# Nanobody substitutions against cytochrome c oxidase assembly factor 7

The target was cytochrome c oxidase assembly factor 7 from Actinopteri.

Target sequence: MDGGPDVGVAQKYYDKACAGGFAPSCFNLSALYIKGAPGLDKDMALALKFALEACQLGHVWGCANASRMYKLGEGTVRDDKKAEELKNRARQLHSQQKERQLSFGE

Starting nanobody, with both chains numbered sequentially: QLQLVESGGGLVQAGGSLRLSCTASGSTYDMGWFRQGPGKEREFVAVITGEGGSTYYVDSVKGRFTISRDNAKNTLYLQMNSLKSEDTAVYYCAARGGKNGAVFYWGKGTRVTVSS

In silico complex, binder last:
Amino acid sequence: MDGGPDVGVAQKYYDKACAGGFAPSCFNLSALYIKGAPGLDKDMALALKFALEACQLGHVWGCANASRMYKLGEGTVRDDKKAEELKNRARQLHSQQKERQLSFGE
Amino acid sequence: QLQLVESGGGLVQAGGSLRLSCTASGSTYDMGWFRQGPGKEREFVAVITGEGGSTYYVDSVKGRFTISRDNAKNTLYLQMNSLKSEDTAVYYCAARGGKNGAVFYWGKGTRVTVSS
């Protein structure tokens, strides 16, 4: 029935899960648009959109990737200040995850 | 190439339970279960992430299905309870081979038939 490219199935899942607040899927959807795939053209503007959504949901790598896109002008006009803000948020999120791991033995 | 082999499918009466397993031939990142019912497109069922072990389920299986993994055995599980005829499908194991890829590798599937 489905003659289907694996990409289409993955994209549908990521789209639904990201809309439902599942940050890892927002990040994966961003990565899919960064690389493209058979049947799905690379789109850096969409890649940035979904990296920012992942970042808002607390995904460290979403923030880091969005930072790089602003620094390099990929999918957006270059913005060094925004890139630095997103880089700092990635560091903050990473530190929070590390502190939670260290404190679970309280 | 990453190979995924599912097992545990079969015929079960509505209300019953099955446990699906999927063994990967190498390292995996995120893993998940998808299914394709008669005349339908393959749809998402459940995912577990490689880092942190976060899970996400399609609404129709929440509270009935549990995804888990044993990284030491490279094995993914799906415990399916309170099965309904609508759960009848071929169940596919899916996995990402690394952090940087967004597409899934797929197994050949295992058939689950839920009879009333």

Every structure and every effect on binding described here was computed, not measured.

## The binder loops

The first mutant changed binder glutamate 51 to alanine, serine 54 to arginine and glycine 101 to glutamine. Only Ser54 had a steady contact, with target Phe22. Predicted binding was about the same, and the parent sequence was retained. Arg54 still lay against Phe22, and the other two positions remained unengaged.

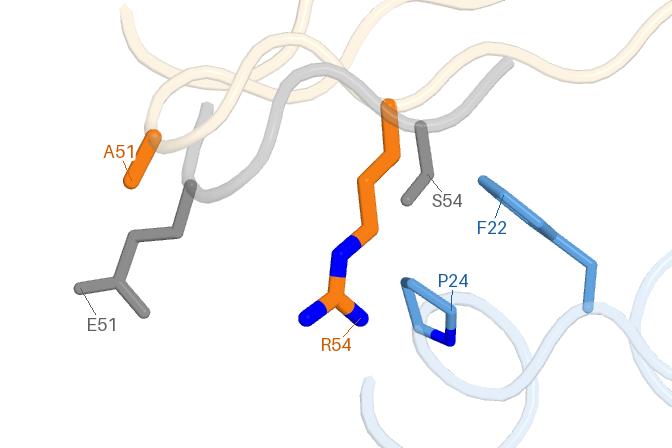
Binder serine 54 to arginine and glutamate 51 to alanine, with old side chains gray, new ones orange, and target Phe22 and Pro24 blue. Here and below, any dashes link polar atoms that lie close in one sampled model; the text follows the consensus of the predictions, so the two can differ.

Next came binder glycine 50 to histidine, lysine 99 to tyrosine and glycine 101 to glutamine, all at positions without a lasting target contact. This mutant was predicted to bind more tightly and became the parent sequence. Only Tyr99 found partners, target Phe27 and Trp61. Aromatic packing may explain the gain, although the tyrosine was not tested alone.

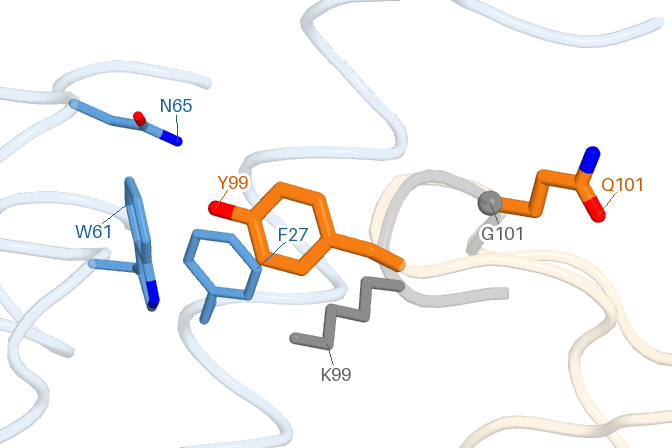
Binder lysine 99 to tyrosine and glycine 101 to glutamine, with target Phe27, Trp61 and Asn65.

## Around target Asn28

Binder aspartate 30 to alanine, threonine 55 to isoleucine and arginine 96 to leucine were combined. Asp30 had hydrogen-bonded to target Asn28, Arg96 had rested against it, and Thr55 had grazed target Phe22. The set was predicted to be severely damaging and was dropped. No reliable pose emerged; replacing both polar neighbours of Asn28 with nonpolar groups may have contributed.

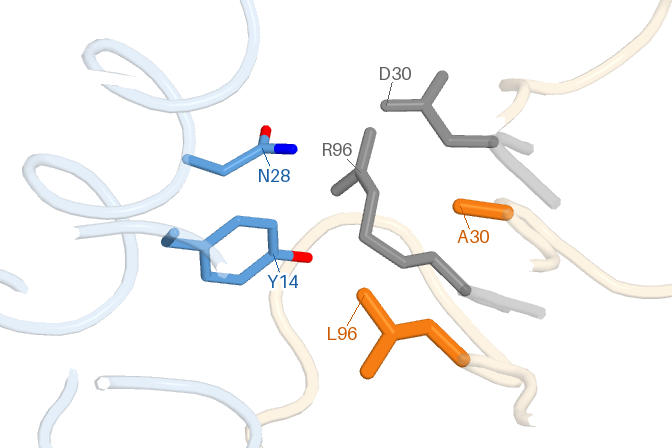
Binder arginine 96 to leucine and aspartate 30 to alanine, with target Tyr14 and Asn28.

Another mutant carried binder aspartate 30 to serine, serine 54 to arginine and alanine 102 to leucine. On the target, Asn28 had bonded to the aspartate, Phe22 had touched the serine, and Leu32 had met the alanine, whose backbone hydrogen-bonded to target Tyr14. Predicted binding was stronger, and all three substitutions were carried forward.

Binder Leu102 kept the backbone bond and spread across target Asn28, Ala31 and Leu32, plausibly covering this largely nonpolar helical patch better than a methyl group could. The pose shifted: binder Arg54 met target Pro24, binder Tyr56 reached target Gly20, and Ser30 had no steady partner. Binder Thr49, Tyr99 and Phe104 lost target Pro24, Phe27 and Tyr14, respectively.

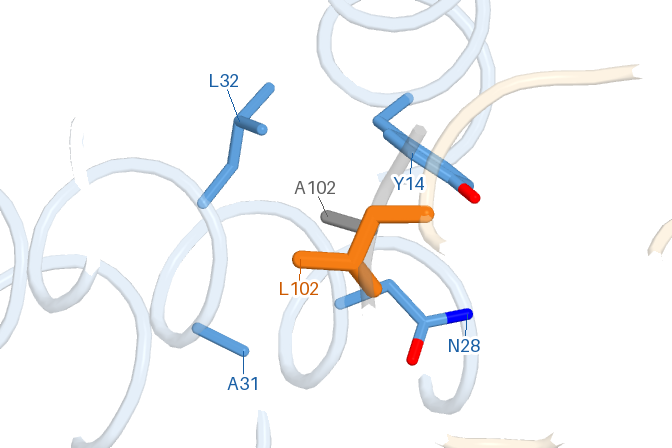
Binder alanine 102 to leucine, with target Tyr14, Asn28, Ala31 and Leu32.

## The surface around target Phe22 and Tyr13

Binder threonine 49 to leucine altered a residue that only brushed target Phe22. It was predicted to impair binding and was not kept. Leu49 pressed against target Phe22 and Glu106, so added contact alone did not help; a larger nonpolar group may sit poorly beside the acidic chain end.

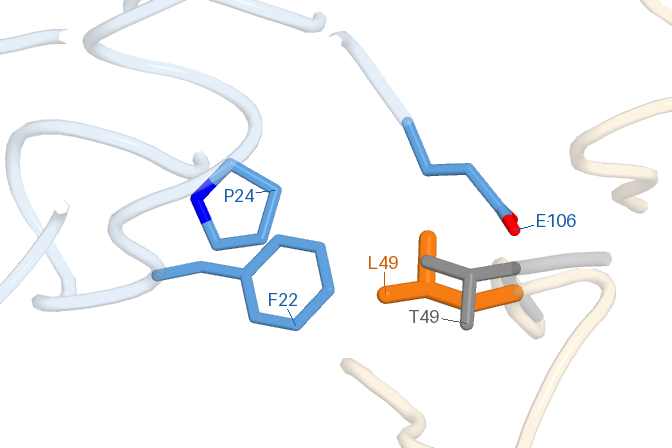
Binder threonine 49 to leucine, with target Phe22, Pro24 and Glu106.

Binder threonine 49 to serine shrank the same residue at the edge of target Phe22. The mutant was predicted to bind more weakly, so threonine stayed. Ser49 touched target Glu106, and binder Tyr99 gained packing against target Phe27 and Trp61. These contacts do not explain the loss, but the leucine and serine results together suggest that threonine's compact, branched shape suited the site.

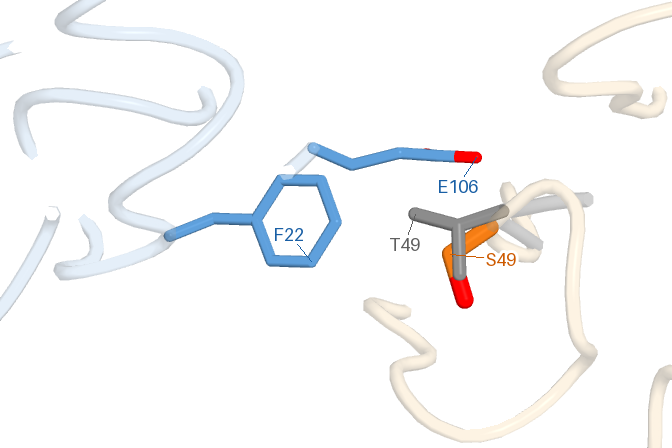
Binder threonine 49 to serine, with target Phe22 and Glu106.

The next substitutions were binder threonine 49 to asparagine, tyrosine 56 to methionine and leucine 102 to lysine. Thr49 had skimmed target Phe22, Tyr56 had covered target Ala17, Gly20 and Phe22, and Leu102 had occupied the patch around target Leu32. Predicted binding was much weaker, and the parent sequence stood. The mutant could not be placed confidently. Losing a ring and putting charge on a nonpolar patch were both possible causes.

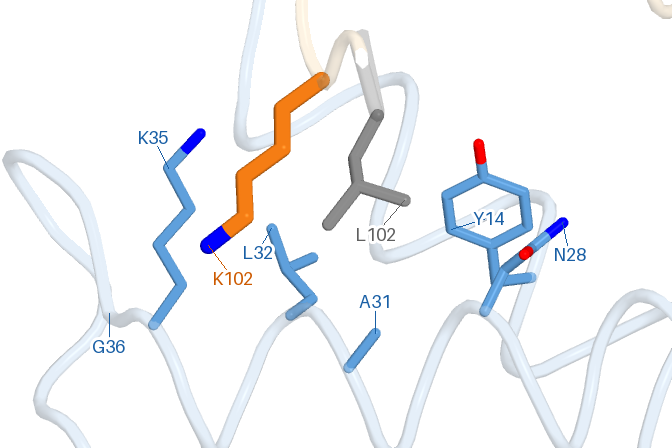
Binder leucine 102 to lysine, laid onto the parent pose, with target Tyr14, Asn28, Ala31, Leu32, Lys35 and Gly36.

Binder tyrosine 56 to lysine was tried alone, replacing the ring over target Ala17, Gly20 and Phe22. It was predicted to impair binding greatly and was discarded. Although no dependable complex was obtained, the result pointed directly to position 56. A flat ring probably suits this helix end better than a flexible, charged chain.

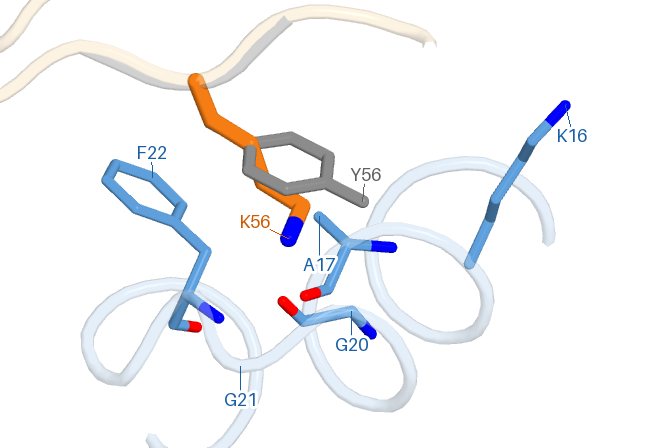
Binder tyrosine 56 to lysine, laid onto the parent pose, with target Lys16, Ala17, Gly20, Gly21 and Phe22.

Binder threonine 49 to phenylalanine, arginine 54 to valine and phenylalanine 104 to methionine followed. The threonine had lightly touched target Phe22, the arginine had met target Pro24, and the phenylalanine had lain on target Ala10 and Tyr13. The mutant was predicted to bind far more weakly and was set aside. Its pose was uncertain, leaving crowding at 49 and lost aromatic packing at 104 as conjectures.

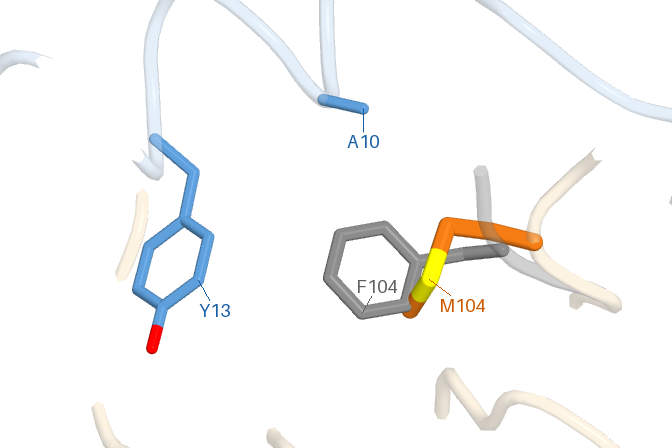
Binder phenylalanine 104 to methionine, laid onto the parent pose, with target Ala10 and Tyr13.

Binder valine 47 to isoleucine lengthened a side chain resting against target Tyr13 and Phe22. The substitution was predicted to be advantageous and entered the parent sequence. Ile47 kept the same partners, perhaps fitting their rings more closely.

Contacts also appeared with the target's C-terminal tail and may have contributed. Binder Arg54 left target Pro24 for target Leu102, binder Arg96 hydrogen-bonded to the backbone of target Gly105, and binder Tyr99 met target Phe104.

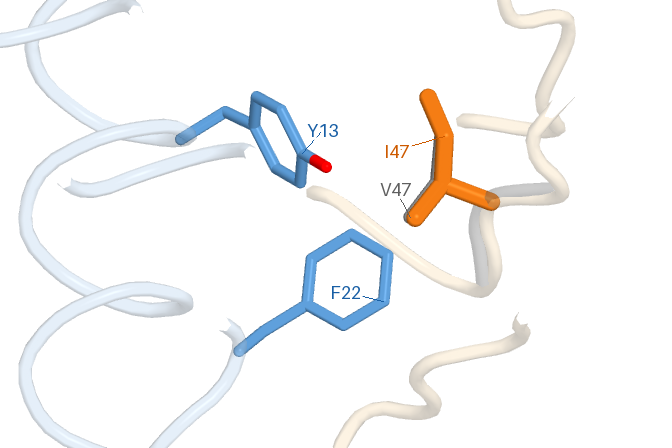
Binder valine 47 to isoleucine, with target Tyr13 and Phe22.

## The target's Leu32 patch and C-terminal tail

One mutant joined binder arginine 54 to phenylalanine, threonine 55 to glutamate and leucine 102 to glutamate. Arg54 had touched target Phe22 and Leu102 and bonded to the backbone of target Arg100, despite their like charges. Thr55 had grazed target Phe22, while binder Leu102 had covered the Leu32 patch. Predicted binding was far weaker, and nothing was kept. No trustworthy pose resulted; the cost of burying a carboxylate on that patch was one possible reason.

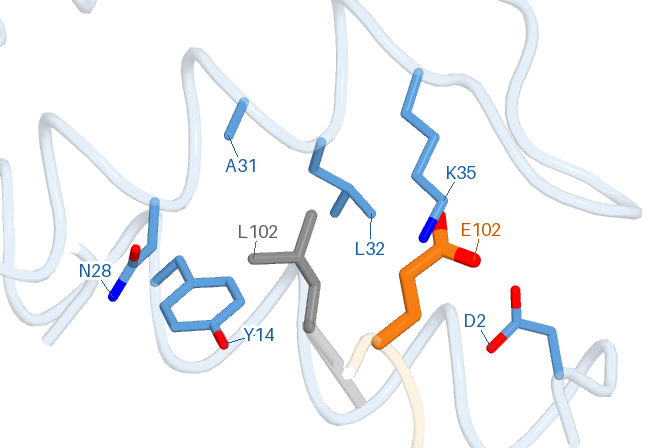
Binder leucine 102 to glutamate, laid onto the parent pose, with target Asp2, Tyr14, Asn28, Ala31, Leu32 and Lys35.

Binder isoleucine 47 to valine, tyrosine 99 to lysine and leucine 102 to alanine restored three starting residues. The outgoing side chains had contacted the target's Tyr13 and Phe22 pair, its Phe104 and its Leu32 patch, respectively. The reversal was predicted to be highly damaging and was rejected. The binder had no well-defined placement, consistent with these larger hydrophobic groups mattering collectively.

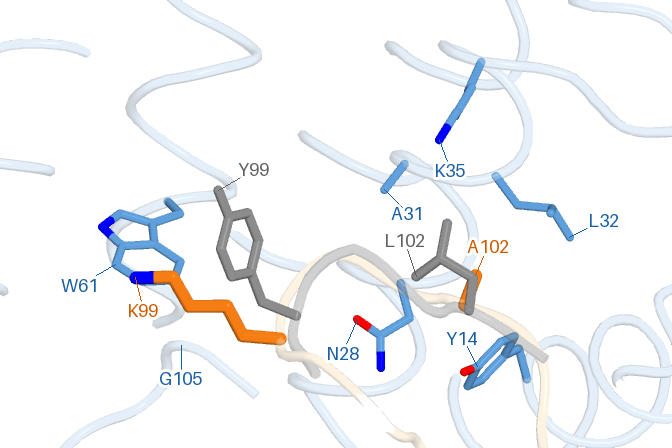
Binder leucine 102 to alanine and tyrosine 99 to lysine, with target Tyr14, Asn28, Ala31, Leu32, Trp61 and Gly105.

Binder isoleucine 47 to threonine, arginine 54 to glutamate and arginine 96 to lysine came next. Ile47 had lain against target Tyr13 and Phe22, and both arginines had bonded to the target backbone, at Arg100 and Gly105. The mutant was predicted to bind much more weakly, leaving the parent sequence unchanged.

Thr47 retained both aromatic partners, but Glu54 now sat on target Phe22 and Pro24, and Lys96 only brushed target Tyr14 and Asn28. Both backbone bonds disappeared, as did binder Tyr29's contact with target Glu106. A looser hold on the tail and greater polarity at 47 may both have mattered.

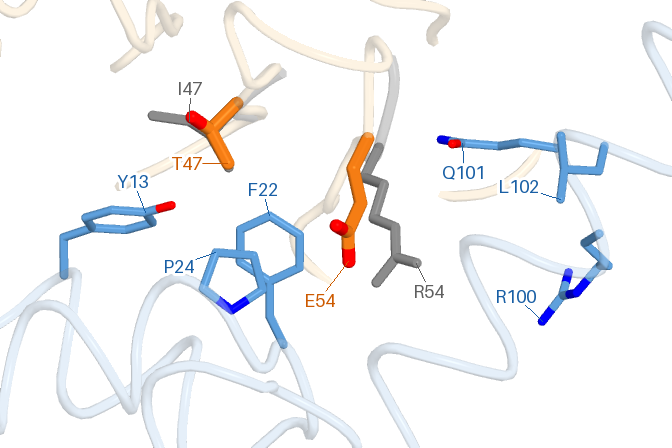
Binder arginine 54 to glutamate and isoleucine 47 to threonine, with target Tyr13, Phe22, Pro24, Arg100, Gln101 and Leu102.

Binder glutamate 51 to serine, asparagine 100 to serine and leucine 102 to arginine were made together. Glu51 had touched target Ser103 and Leu102 the Leu32 patch, and the three residues had made backbone hydrogen bonds with target Glu106, Lys35 and Tyr14, respectively. The combination was predicted to impair binding severely and was not adopted. Its contacts could not be assigned, although a charge at binder position 102 was again a suspect.

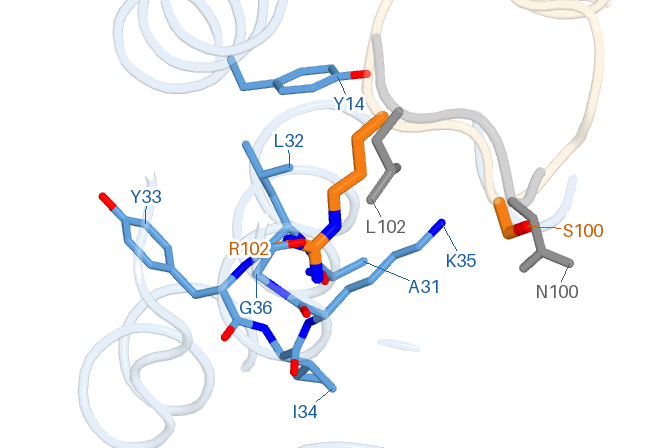
Binder leucine 102 to arginine and asparagine 100 to serine, laid onto the parent pose, with target Tyr14, Ala31, Leu32 and Lys35.

A further mutant carried binder glutamate 51 to isoleucine, arginine 54 to serine and leucine 102 to glycine. The first two had engaged the target's tail, and the leucine its Leu32 patch. Predicted binding was weaker, so the parent sequence remained.

Ile51 had no steady partner, Ser54 kept only target Phe22, and Gly102 kept only the backbone bond to target Tyr14. Binder Arg96 moved from target Gly105 to Asn28 and binder Tyr99 gained target Trp61, while binder Tyr29 and Tyr56 lost target Glu106 and Gly20, respectively. The new contacts apparently did not offset the losses.

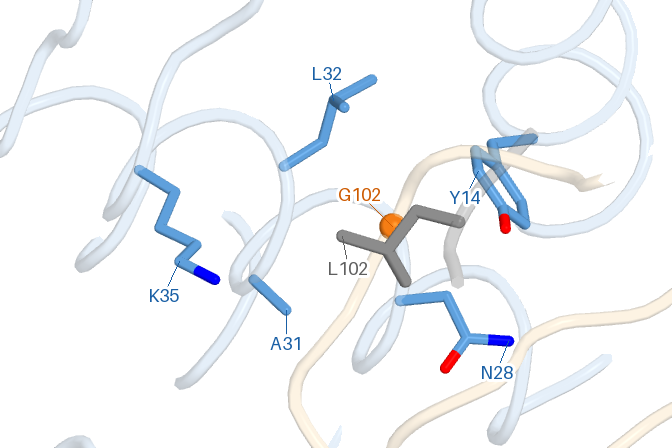
Binder leucine 102 to glycine, with target Tyr14, Asn28, Ala31, Leu32 and Lys35.

Binder threonine 49 to glutamine, glycine 52 to leucine and threonine 55 to valine were then combined. Thr49 had rested on target Pro24, while Gly52 and Thr55 had just reached target Gln101 and Phe22, respectively. The set was predicted to be very damaging and was dropped. Positions 49 and 55 kept their partners, but Leu52 had no steady one, binder Tyr29 and His50 lost target Glu106, and binder Glu51 lost target Ser103. Added bulk in this loop may have displaced the tail.

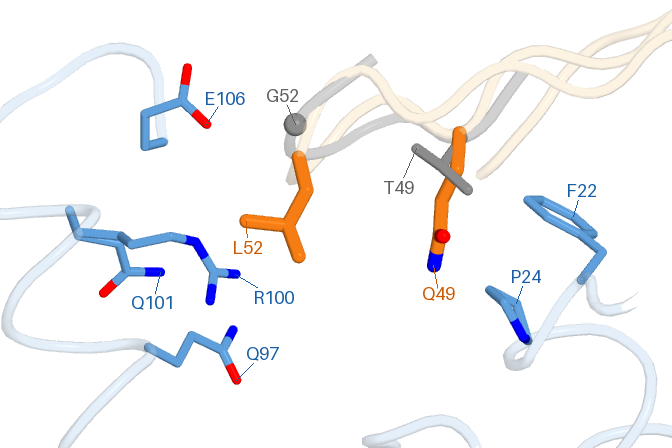
Binder threonine 49 to glutamine and glycine 52 to leucine, with target Phe22, Pro24, Gln101 and Glu106.

## The whole interface

The best design was the parent sequence established by valine 47 to isoleucine, which also carried Ser30, His50, Arg54, Tyr99, Gln101 and Leu102. It was predicted to bind far more tightly than the starting nanobody, with moderate confidence in the modelled interface.

Final sequence: QLQLVESGGGLVQAGGSLRLSCTASGSTYSMGWFRQGPGKEREFVAIITHEGGRTYYVDSVKGRFTISRDNAKNTLYLQMNSLKSEDTAVYYCAARGGYNQLVFYWGKGTRVTVSS

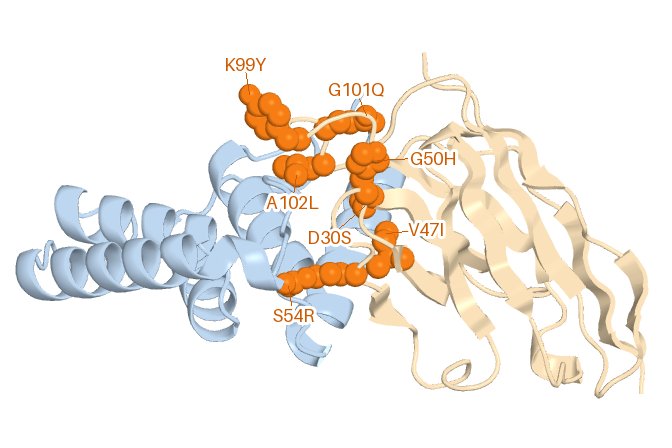
The whole final complex, with the target pale blue, the binder pale orange and side chains that differ from the start as orange spheres.

The predictions favored a hydrophobic, largely aromatic binder face. Binder Phe34, Phe44, Ile47 and Phe104 gathered around target Tyr13, flanked by binder Trp106 at target Asp6 and Val9 and a salt bridge from binder Glu41 to target Lys12. Single substitutions supported isoleucine over valine at 47, threonine over leucine or serine at 49, and tyrosine over lysine at 56.

Less directly, combined substitutions favored binder leucine at 102 for the target's Leu32 patch, an aromatic at 99, and arginines at 54 and 96 able to reach the backbone near the target's C terminus. They argued against charge at binder position 102, added bulk at 49 and 52, and changes that detached the binder's 50–54 loop from the target's tail.